# Reading the interface of a minibinder for EACC1

The target is effector-associated constant component EACC1 from an unclassified Streptomyces.

Target sequence: MSSHTYAIRVGGDSGGEDLRRLAQWLRDDEYVGEAGALSFEAGPPVEGAMGAAFDLIQFCVDSGFQTANLILAVSLWRGTRSVPPEVTIERDGVRIEVRGADPDTVARLAARLENG

Starting binder sequence: SSPLRRLVLLFGFALYIRAKFSPDPREAAERFLARFRRNAPPELDEDAMRFFAGAAEVVLEPVAAAAEGEEEDEALSDEEFLRRAEERRRRLSQ

The predicted pose of the binder on its target:
């Protein structure tokens, strides 16, 4: 496979406003927005979640893309929110949550997504 | 410690990666800072933006040292990075 697809979800996002703002932020990020295609997808409901079926961002890139750049961009965006929401990134069945990340945490999360 | 300081650390790391692999690190830093500023929410006022600008200057210091042949495998601690970024922030306020 010469490409990868990331699924990005924002927790607690009533009406999808945070997801839309995150998408705009990612499109404006030079390394993320120019590396691949971002689209909104209706994601399946999380098992046990009632009425919290969030839209997701699908991000499709060539396999040369560095996952850490995506996680850094998401982490920076979270840091600019008054109340930072939980963000989940999934690739190839491996799921990580982006929480108040520092550089070492970003590298660890990137390795998990890339090695899974 | 504070949310702003943690964000400045993350900003610095993201910028370092971009500058390290750029043919023009200063231009890369200026583009990254301008984009960040353009997309930052209003809660990050101009004083906060000077902190990020100061951090960008600190990131560029190792690039200048490498160009002078002073390549040392020395990483700044988080606290030292923030201290230097804060010093630059104060200069930019004048």
């Amino acid at each position: 496979m010469s490409s990868h697809t990331y699924a990005i979800r924002v927790g607690g996002d009533s009406g999808g406003e945070d997801l839309r703002r995150l998408a705009q932020w990612l499109r404006d990020d030079e390394y993320v927005g120019e590396a691949g295609a971002l689209s909104f997808e209706a994601g399946p409901p999380v098992e046990g979640a009632m009425g919290a079926a969030f839209d997701l961002i699908q991000f499709c890139v060539d396999s040369g893309f560095q996952t850490a750049n995506l996680i850094l961009a998401v982490s920076l965006w979270r840091g600019t929110r008054s109340v930072p929401p939980e963000v989940t990134i999934e690739r190839d069945g491996v799921r990580i949550e982006v929480r108040g990340a520092d550089p070492d945490t970003v590298a660890r999360l990137a390795a998990r997504l890339e090695n899974g | 410690s504070s949310p702003l300081r943690r964000l400045v650390l993350l900003f610095g790391f993201a910028l370092y990666i971009r500058a390290k692999f750029s043919p023009d690190p200063r231009e890369a830093a200026e583009r990254f800072l301008a984009r960040f500023r353009r997309n930052a929410p209003p809660e990050l006022d101009e004083d906060a933006m000077r902190f990020f600008a100061g951090a960008a200057e600190v990131v560029l210091e190792p690039v200048a040292a490498a160009a002078e042949g002073e390549e040392e495998d020395e990483a700044l601690s988080d606290e030292e990075f923030l201290r230097r970024a804060e010093e630059r922030r104060r200069r930019l306020s004048q």

Every structure and binding outcome here is a computed prediction, untested by experiment.

## 1. L7I+E43Q

Binder Leu7, in helix 1, packs against target Leu76 and Gly79, while binder Glu43, in a loop, hydrogen-bonds to target Ser82. Against the starting design, this variant loses on predicted affinity. Ile7 keeps both contacts, but Gln43 only grazes target Thr80 and Ser82. The missing hydrogen bond may matter, though either mutation could be responsible.

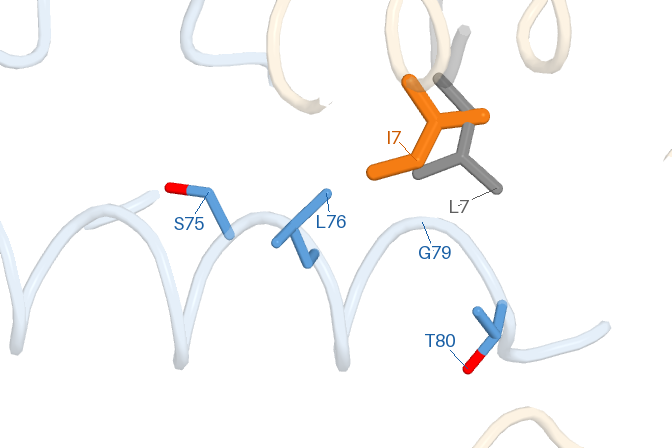
L7I, with the old side chain in gray, the new one in orange, and target Ser75, Leu76, Gly79 and Thr80 in blue. These views use one predicted model apiece and draw its polar contacts as dashes; the description keeps to bonds found in a majority of the models.

## 2. F13V

Binder Phe13, in helix 1, rests on target Leu72 and Pro103. With valine, predicted affinity improves, and this becomes the working design. Val13 reaches the same partners, while binder Ala14 and Phe36 each lose a contact. The contacts do not explain the gain, though the smaller side chain may fit more comfortably.

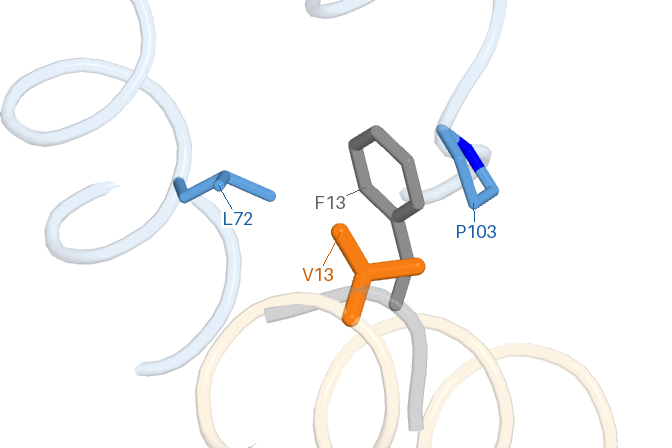
F13V beside target Leu72 and Pro103.

## 3. L7H+L10I

Binder Leu7 covers target Leu76 and Gly79, and Leu10, a helical turn away, touches target Leu72, Ser75, Leu76 and Ala101. The variant's modelled association is strongly disfavored relative to the working design. No reliable pose emerges. Polar histidine or the altered branching of isoleucine could disrupt this largely hydrophobic patch.

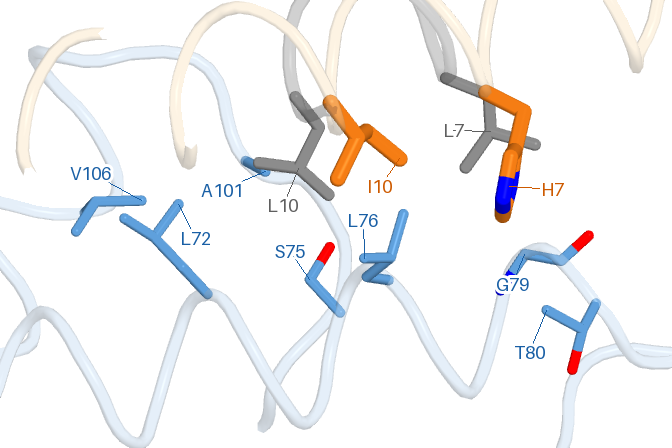
L7H+L10I among target Leu72, Ser75, Leu76, Gly79, Thr80 and Ala101.

## 4. N39S

Binder Asn39, in helix 2, packs on target Trp25 and makes a backbone hydrogen bond with target Arg81. The variant ties on predicted affinity, so the working design keeps asparagine. Ser39 preserves both interactions, suggesting that a small polar side chain suffices.

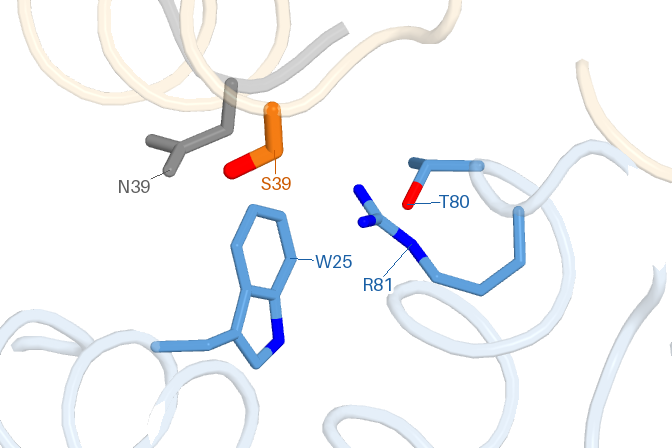
N39S with target Trp25, Thr80 and Arg81.

## 5. N39R

Arginine now replaces the same Asn39, next to target Trp25 and Arg81. Predicted affinity falls below that of the working design. Arg39 hydrogen-bonds to the target's Trp25 backbone, packs on Trp25, Asp28 and Asp29, and forms a salt bridge with Asp29. However, the Arg81 bond disappears, and binder Arg35 loses its hold on target Trp25 and Asp28. The two arginines probably compete for one site.

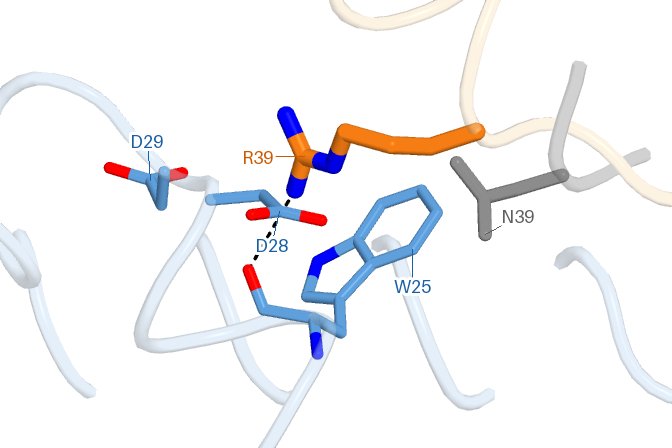
N39R near target Trp25, Asp28 and Asp29.

## 6. R6N+F21V

In helix 1, binder Arg6 just brushes target Ala101, and Phe21 has no persistent partner on the target. This variant is predicted to associate more favorably and becomes the working design, retaining F13V. Asn6 lightly touches target Ala101 and Asp102, and Val21 still makes no lasting contact. These contacts neither explain the gain nor show which mutation supplies it.

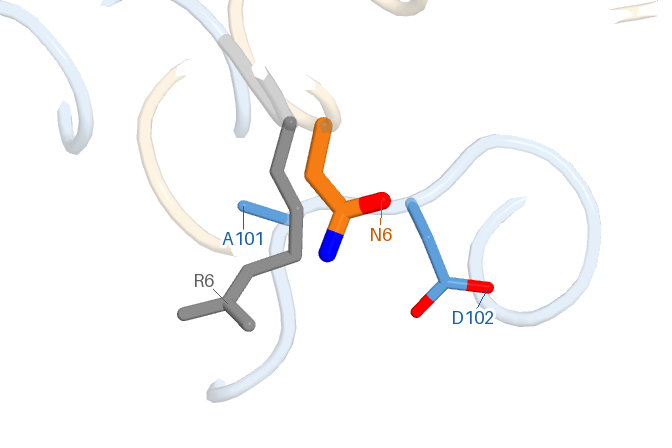
R6N beside target Ala101 and Asp102.

## 7. R35F

Binder Arg35, in helix 2, packs on target Trp25, Asp28 and Asp29, with a hydrogen bond to the Trp25 backbone and a salt bridge to Asp29. The variant ties with the working design on computed affinity and is set aside. Phe35 keeps all three packing partners without the polar bonds. Aromatic packing against tryptophan may make up the difference.

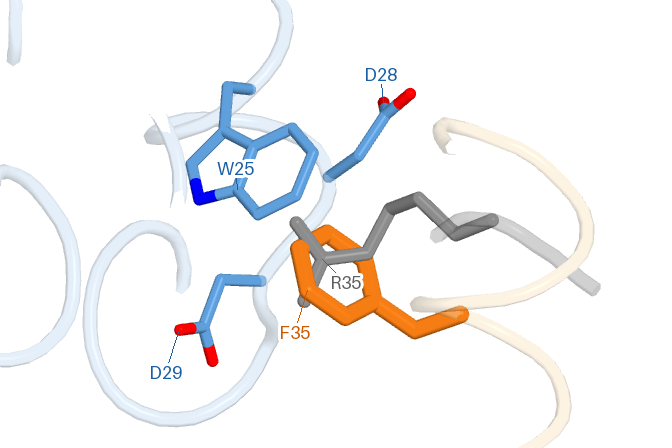
R35F against target Trp25, Asp28 and Asp29.

## 8. R35V+F36A

Binder Arg35 spans target Trp25, Asp28 and Asp29, while its neighbor Phe36 lies on target Leu76 and Thr80. Predicted affinity drops sharply. Val35 retains target Trp25 and Asp28 but misses Asp29, and Ala36 only skims Trp25. Shrinking two adjacent side chains likely leaves the interface underpacked, despite a new salt bridge between binder Arg38 and target Asp28.

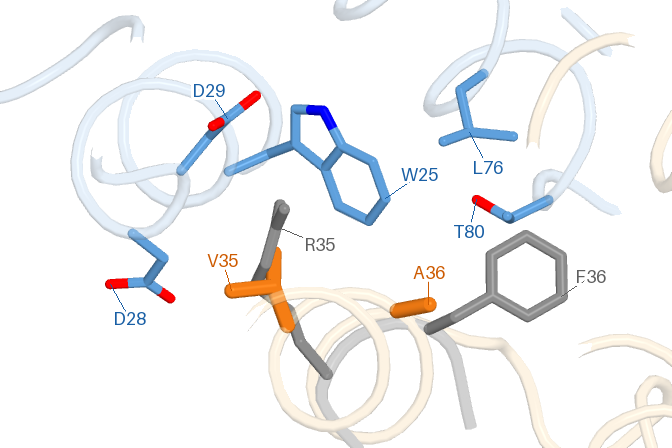
R35V+F36A with target Trp25, Asp28, Asp29, Leu76 and Thr80.

## 9. L7F+F32A

Binder Leu7 contacts target Leu76 and Gly79, and Phe32, in helix 2, also meets Leu76. Modelled association is far less favorable than for the working design. Phe7 lies instead against target Arg78, Gly79, Pro84 and Ala101, Ala32 has no stable contact, and binder Phe36 also leaves target Leu76. Uncovering that hydrophobic residue is a plausible cause.

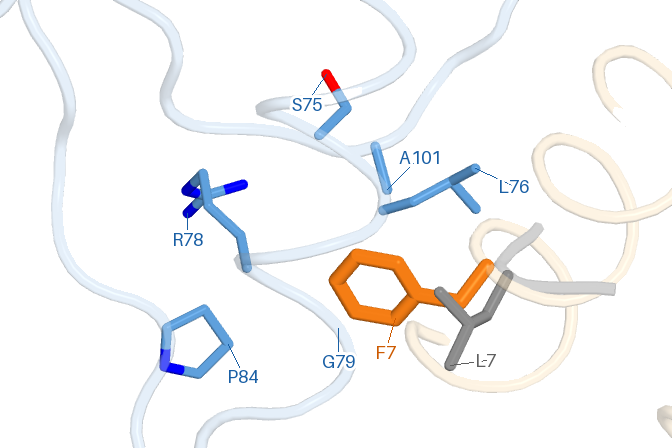
L7F among target Leu76, Arg78, Gly79, Pro84 and Ala101.

## 10. L10E+F36V

Binder Leu10 packs on target Leu72, Ser75 and Ala101 through Pro103, and binder Phe36 on target Leu76 and Thr80. This variant loses heavily on predicted affinity. Glu10 hydrogen-bonds to target Ser75 and the Ala101 backbone but gives up Leu72, while Val36 scarcely reaches target Trp25. The new bonds probably cannot repay the cost of lost packing and a partly buried charge.

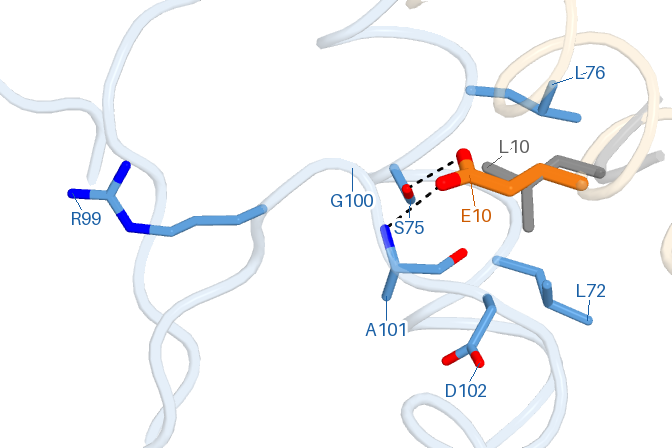
L10E near target Leu72, Ser75, Gly100 and Ala101.

## 11. N39H

Binder Asn39 now touches target Trp25 and Thr80, alongside its backbone hydrogen bond with Arg81. With histidine, computed affinity is diminished. His39 keeps target Trp25 and the bond but loses Thr80. Since serine is tolerated and arginine also fares worse, this position may have little room for bulk.

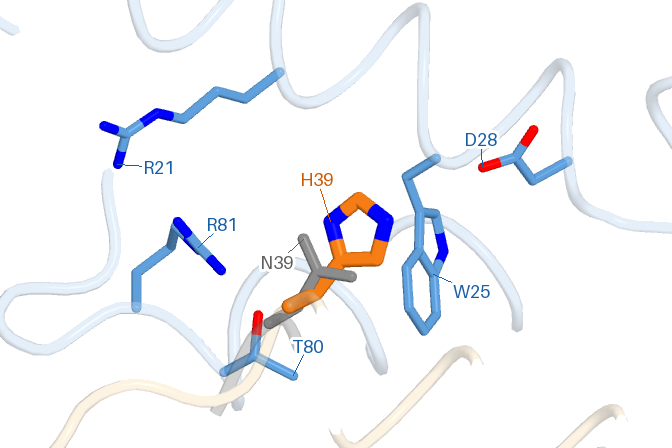
N39H with target Trp25, Thr80 and Arg81.

## 12. A14P+P41E

Binder Ala14, in helix 1, touches target Leu72, and Pro41, in the loop after helix 2, rests on target Thr80 and Ser82. Association is predicted to be much less favorable, and the binder cannot be placed with confidence. Proline may distort helix 1, while glutamate may loosen the loop; their effects cannot be separated.

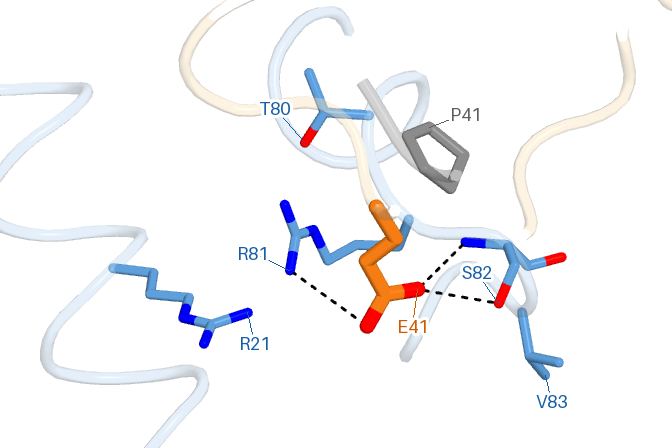
P41E near target Thr80, Arg81 and Ser82.

## 13. L7I

This time isoleucine alone replaces binder Leu7 over target Leu76 and Gly79. Against the working design, the variant loses on predicted affinity. Ile7 touches Gly79 but not Leu76. The isomers branch at different carbons, and leucine's shape seems to fit better. This may also contribute to the loss in variant 1, although the Leu76 contact survives there.

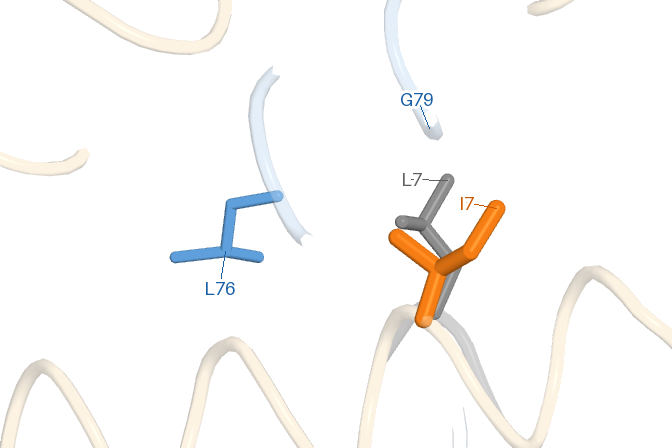
L7I beside target Leu76 and Gly79.

## 14. L10F+A14Y

Binder Leu10 and Ala14 both meet target Leu72, with Leu10 also reaching Ser75 and Ala101 through Pro103. Modelled affinity falls steeply, and no dependable pose is found. Aromatic rings on successive turns may overcrowd this face of helix 1.

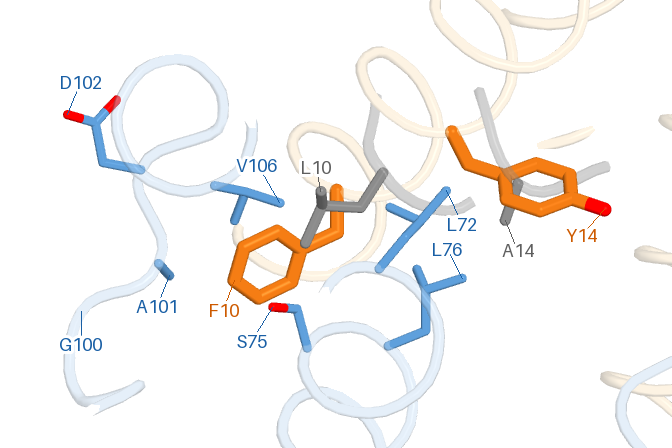
L10F+A14Y with target Leu72, Ser75, Leu76, Ala101 and Asp102.

## 15. L9F

Binder Leu9, in helix 1, leans on target Pro103. The variant's predicted association is disfavored relative to the working design. Phe9 keeps that contact, but binder Leu10 loses target Asp102 and binder Phe36 loses target Leu76. The larger ring may subtly change how the binder sits.

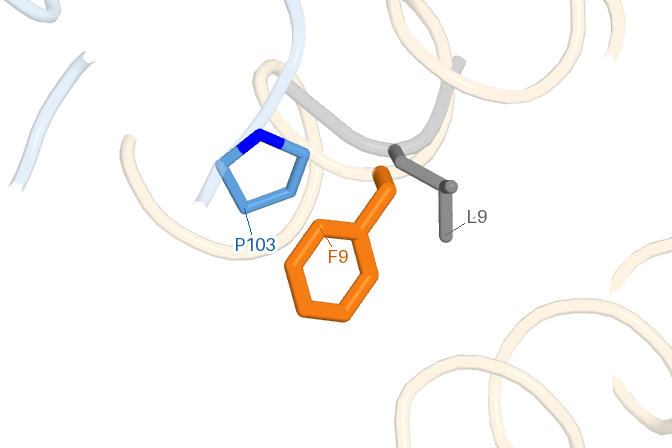
L9F next to target Pro103.

## 16. L10F+R18Y

Binder Leu10 sits between target Leu72, Ser75 and Ala101 through Pro103. Further along helix 1, Arg18 packs on target Asp29 and Tyr31 and forms a salt bridge with Asp29. The variant loses by a wide margin on predicted affinity, with no trustworthy pose. Phe10 also appears in variant 14, making crowding a suspect, but tyrosine's inability to form the salt bridge could matter too.

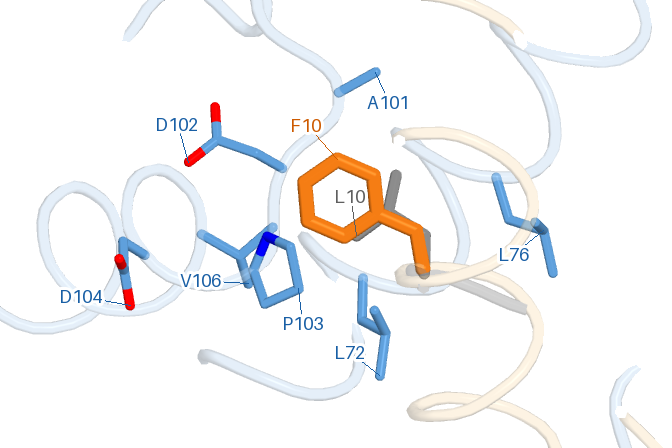
L10F, with the variant overlaid on the earlier design's pose, near target Leu72, Leu76, Ala101, Asp102 and Pro103.

## 17. A14T+R35F

Binder Ala14 touches target Leu72, and Arg35 engages target Trp25, Asp28 and Asp29. Predicted affinity improves, and both mutations join the working design. Thr14 and Phe35 keep those packing partners. Binder Arg18 gains hydrogen bonds to target Asn69, including its backbone, and binder Leu7 gains target Thr80, while binder Leu9 and Leu10 release target Pro103. Because R35F alone ties, the gain probably depends on Thr14, by itself or with Phe35, perhaps through a small resettling of helix 1.

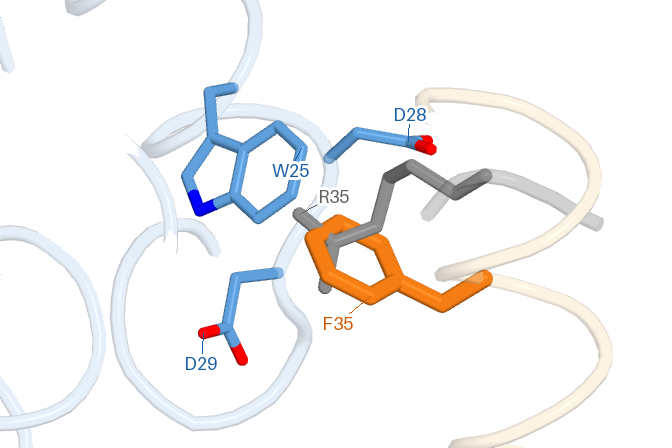
R35F with target Trp25, Asp28 and Asp29.

## 18. R38F+N39E

In helix 2, binder Arg38 forms a salt bridge with target Asp28. Binder Asn39 now hydrogen-bonds to that aspartate and packs against it and target Trp25. Modelled association is strongly disfavored relative to the working design. The pose shifts, Phe38 finds no lasting partner, and Glu39 puts a negative charge near Asp28. Trading attraction for repulsion is the likely cause.

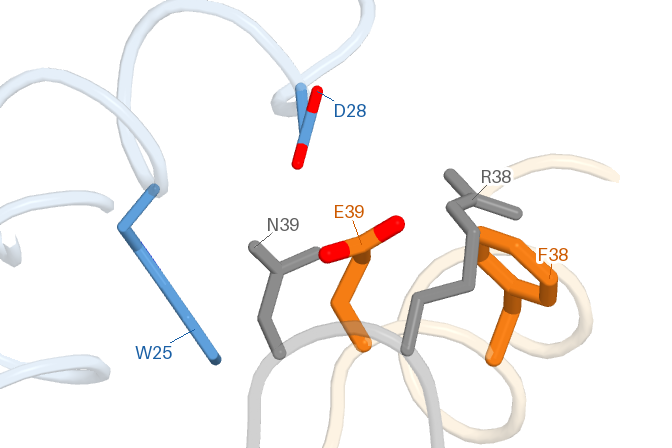
R38F+N39E beside target Trp25 and Asp28.

## The resulting design

The best design is variant 17, carrying R6N+F13V+A14T+F21V+R35F. It is predicted to bind far better than the starting design, with a confidently modelled interface.

Final binder sequence: SSPLRNLVLLFGVTLYIRAKVSPDPREAAERFLAFFRRNAPPELDEDAMRFFAGAAEVVLEPVAAAAEGEEEDEALSDEEFLRRAEERRRRLSQ

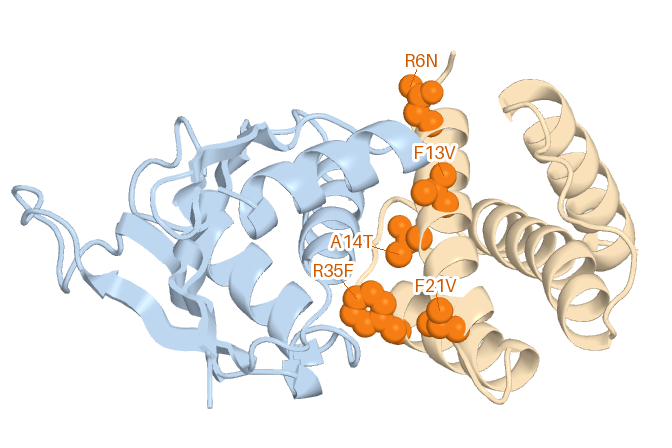
The whole final complex, with the target in pale blue, the binder in pale orange, and side chains that differ from the start as orange spheres.

## What this target wants from a binder

The predictions favor closely fitted hydrophobic packing over target Leu72, Leu76, Gly79 and Thr80. On binder helix 1, that means leucine at 7 and 10, compact valine at 13, and threonine at 14, with Ile17 also meeting target Leu72. On helix 2, they favor keeping Phe32 and Phe36 over target Leu76, followed by loop Pro41 on target Thr80. Binder position 35 accepts arginine or phenylalanine against target Trp25.

Along the target's acidic stretch, the favored design pairs binder Arg38, Arg18 and Arg31 with target Asp28, Asp29 and Glu30, respectively, though none of these arginines is mutated alone. Binder position 39 does best with a small polar residue, asparagine or serine.

The predictions argue against isoleucine at binder position 7, phenylalanine at 9, and bulky side chains at 39. Paired mutations also suggest avoiding rings or charge at 10, proline or tyrosine at 14, small residues at 32 and 36, and negative charge near target Asp28.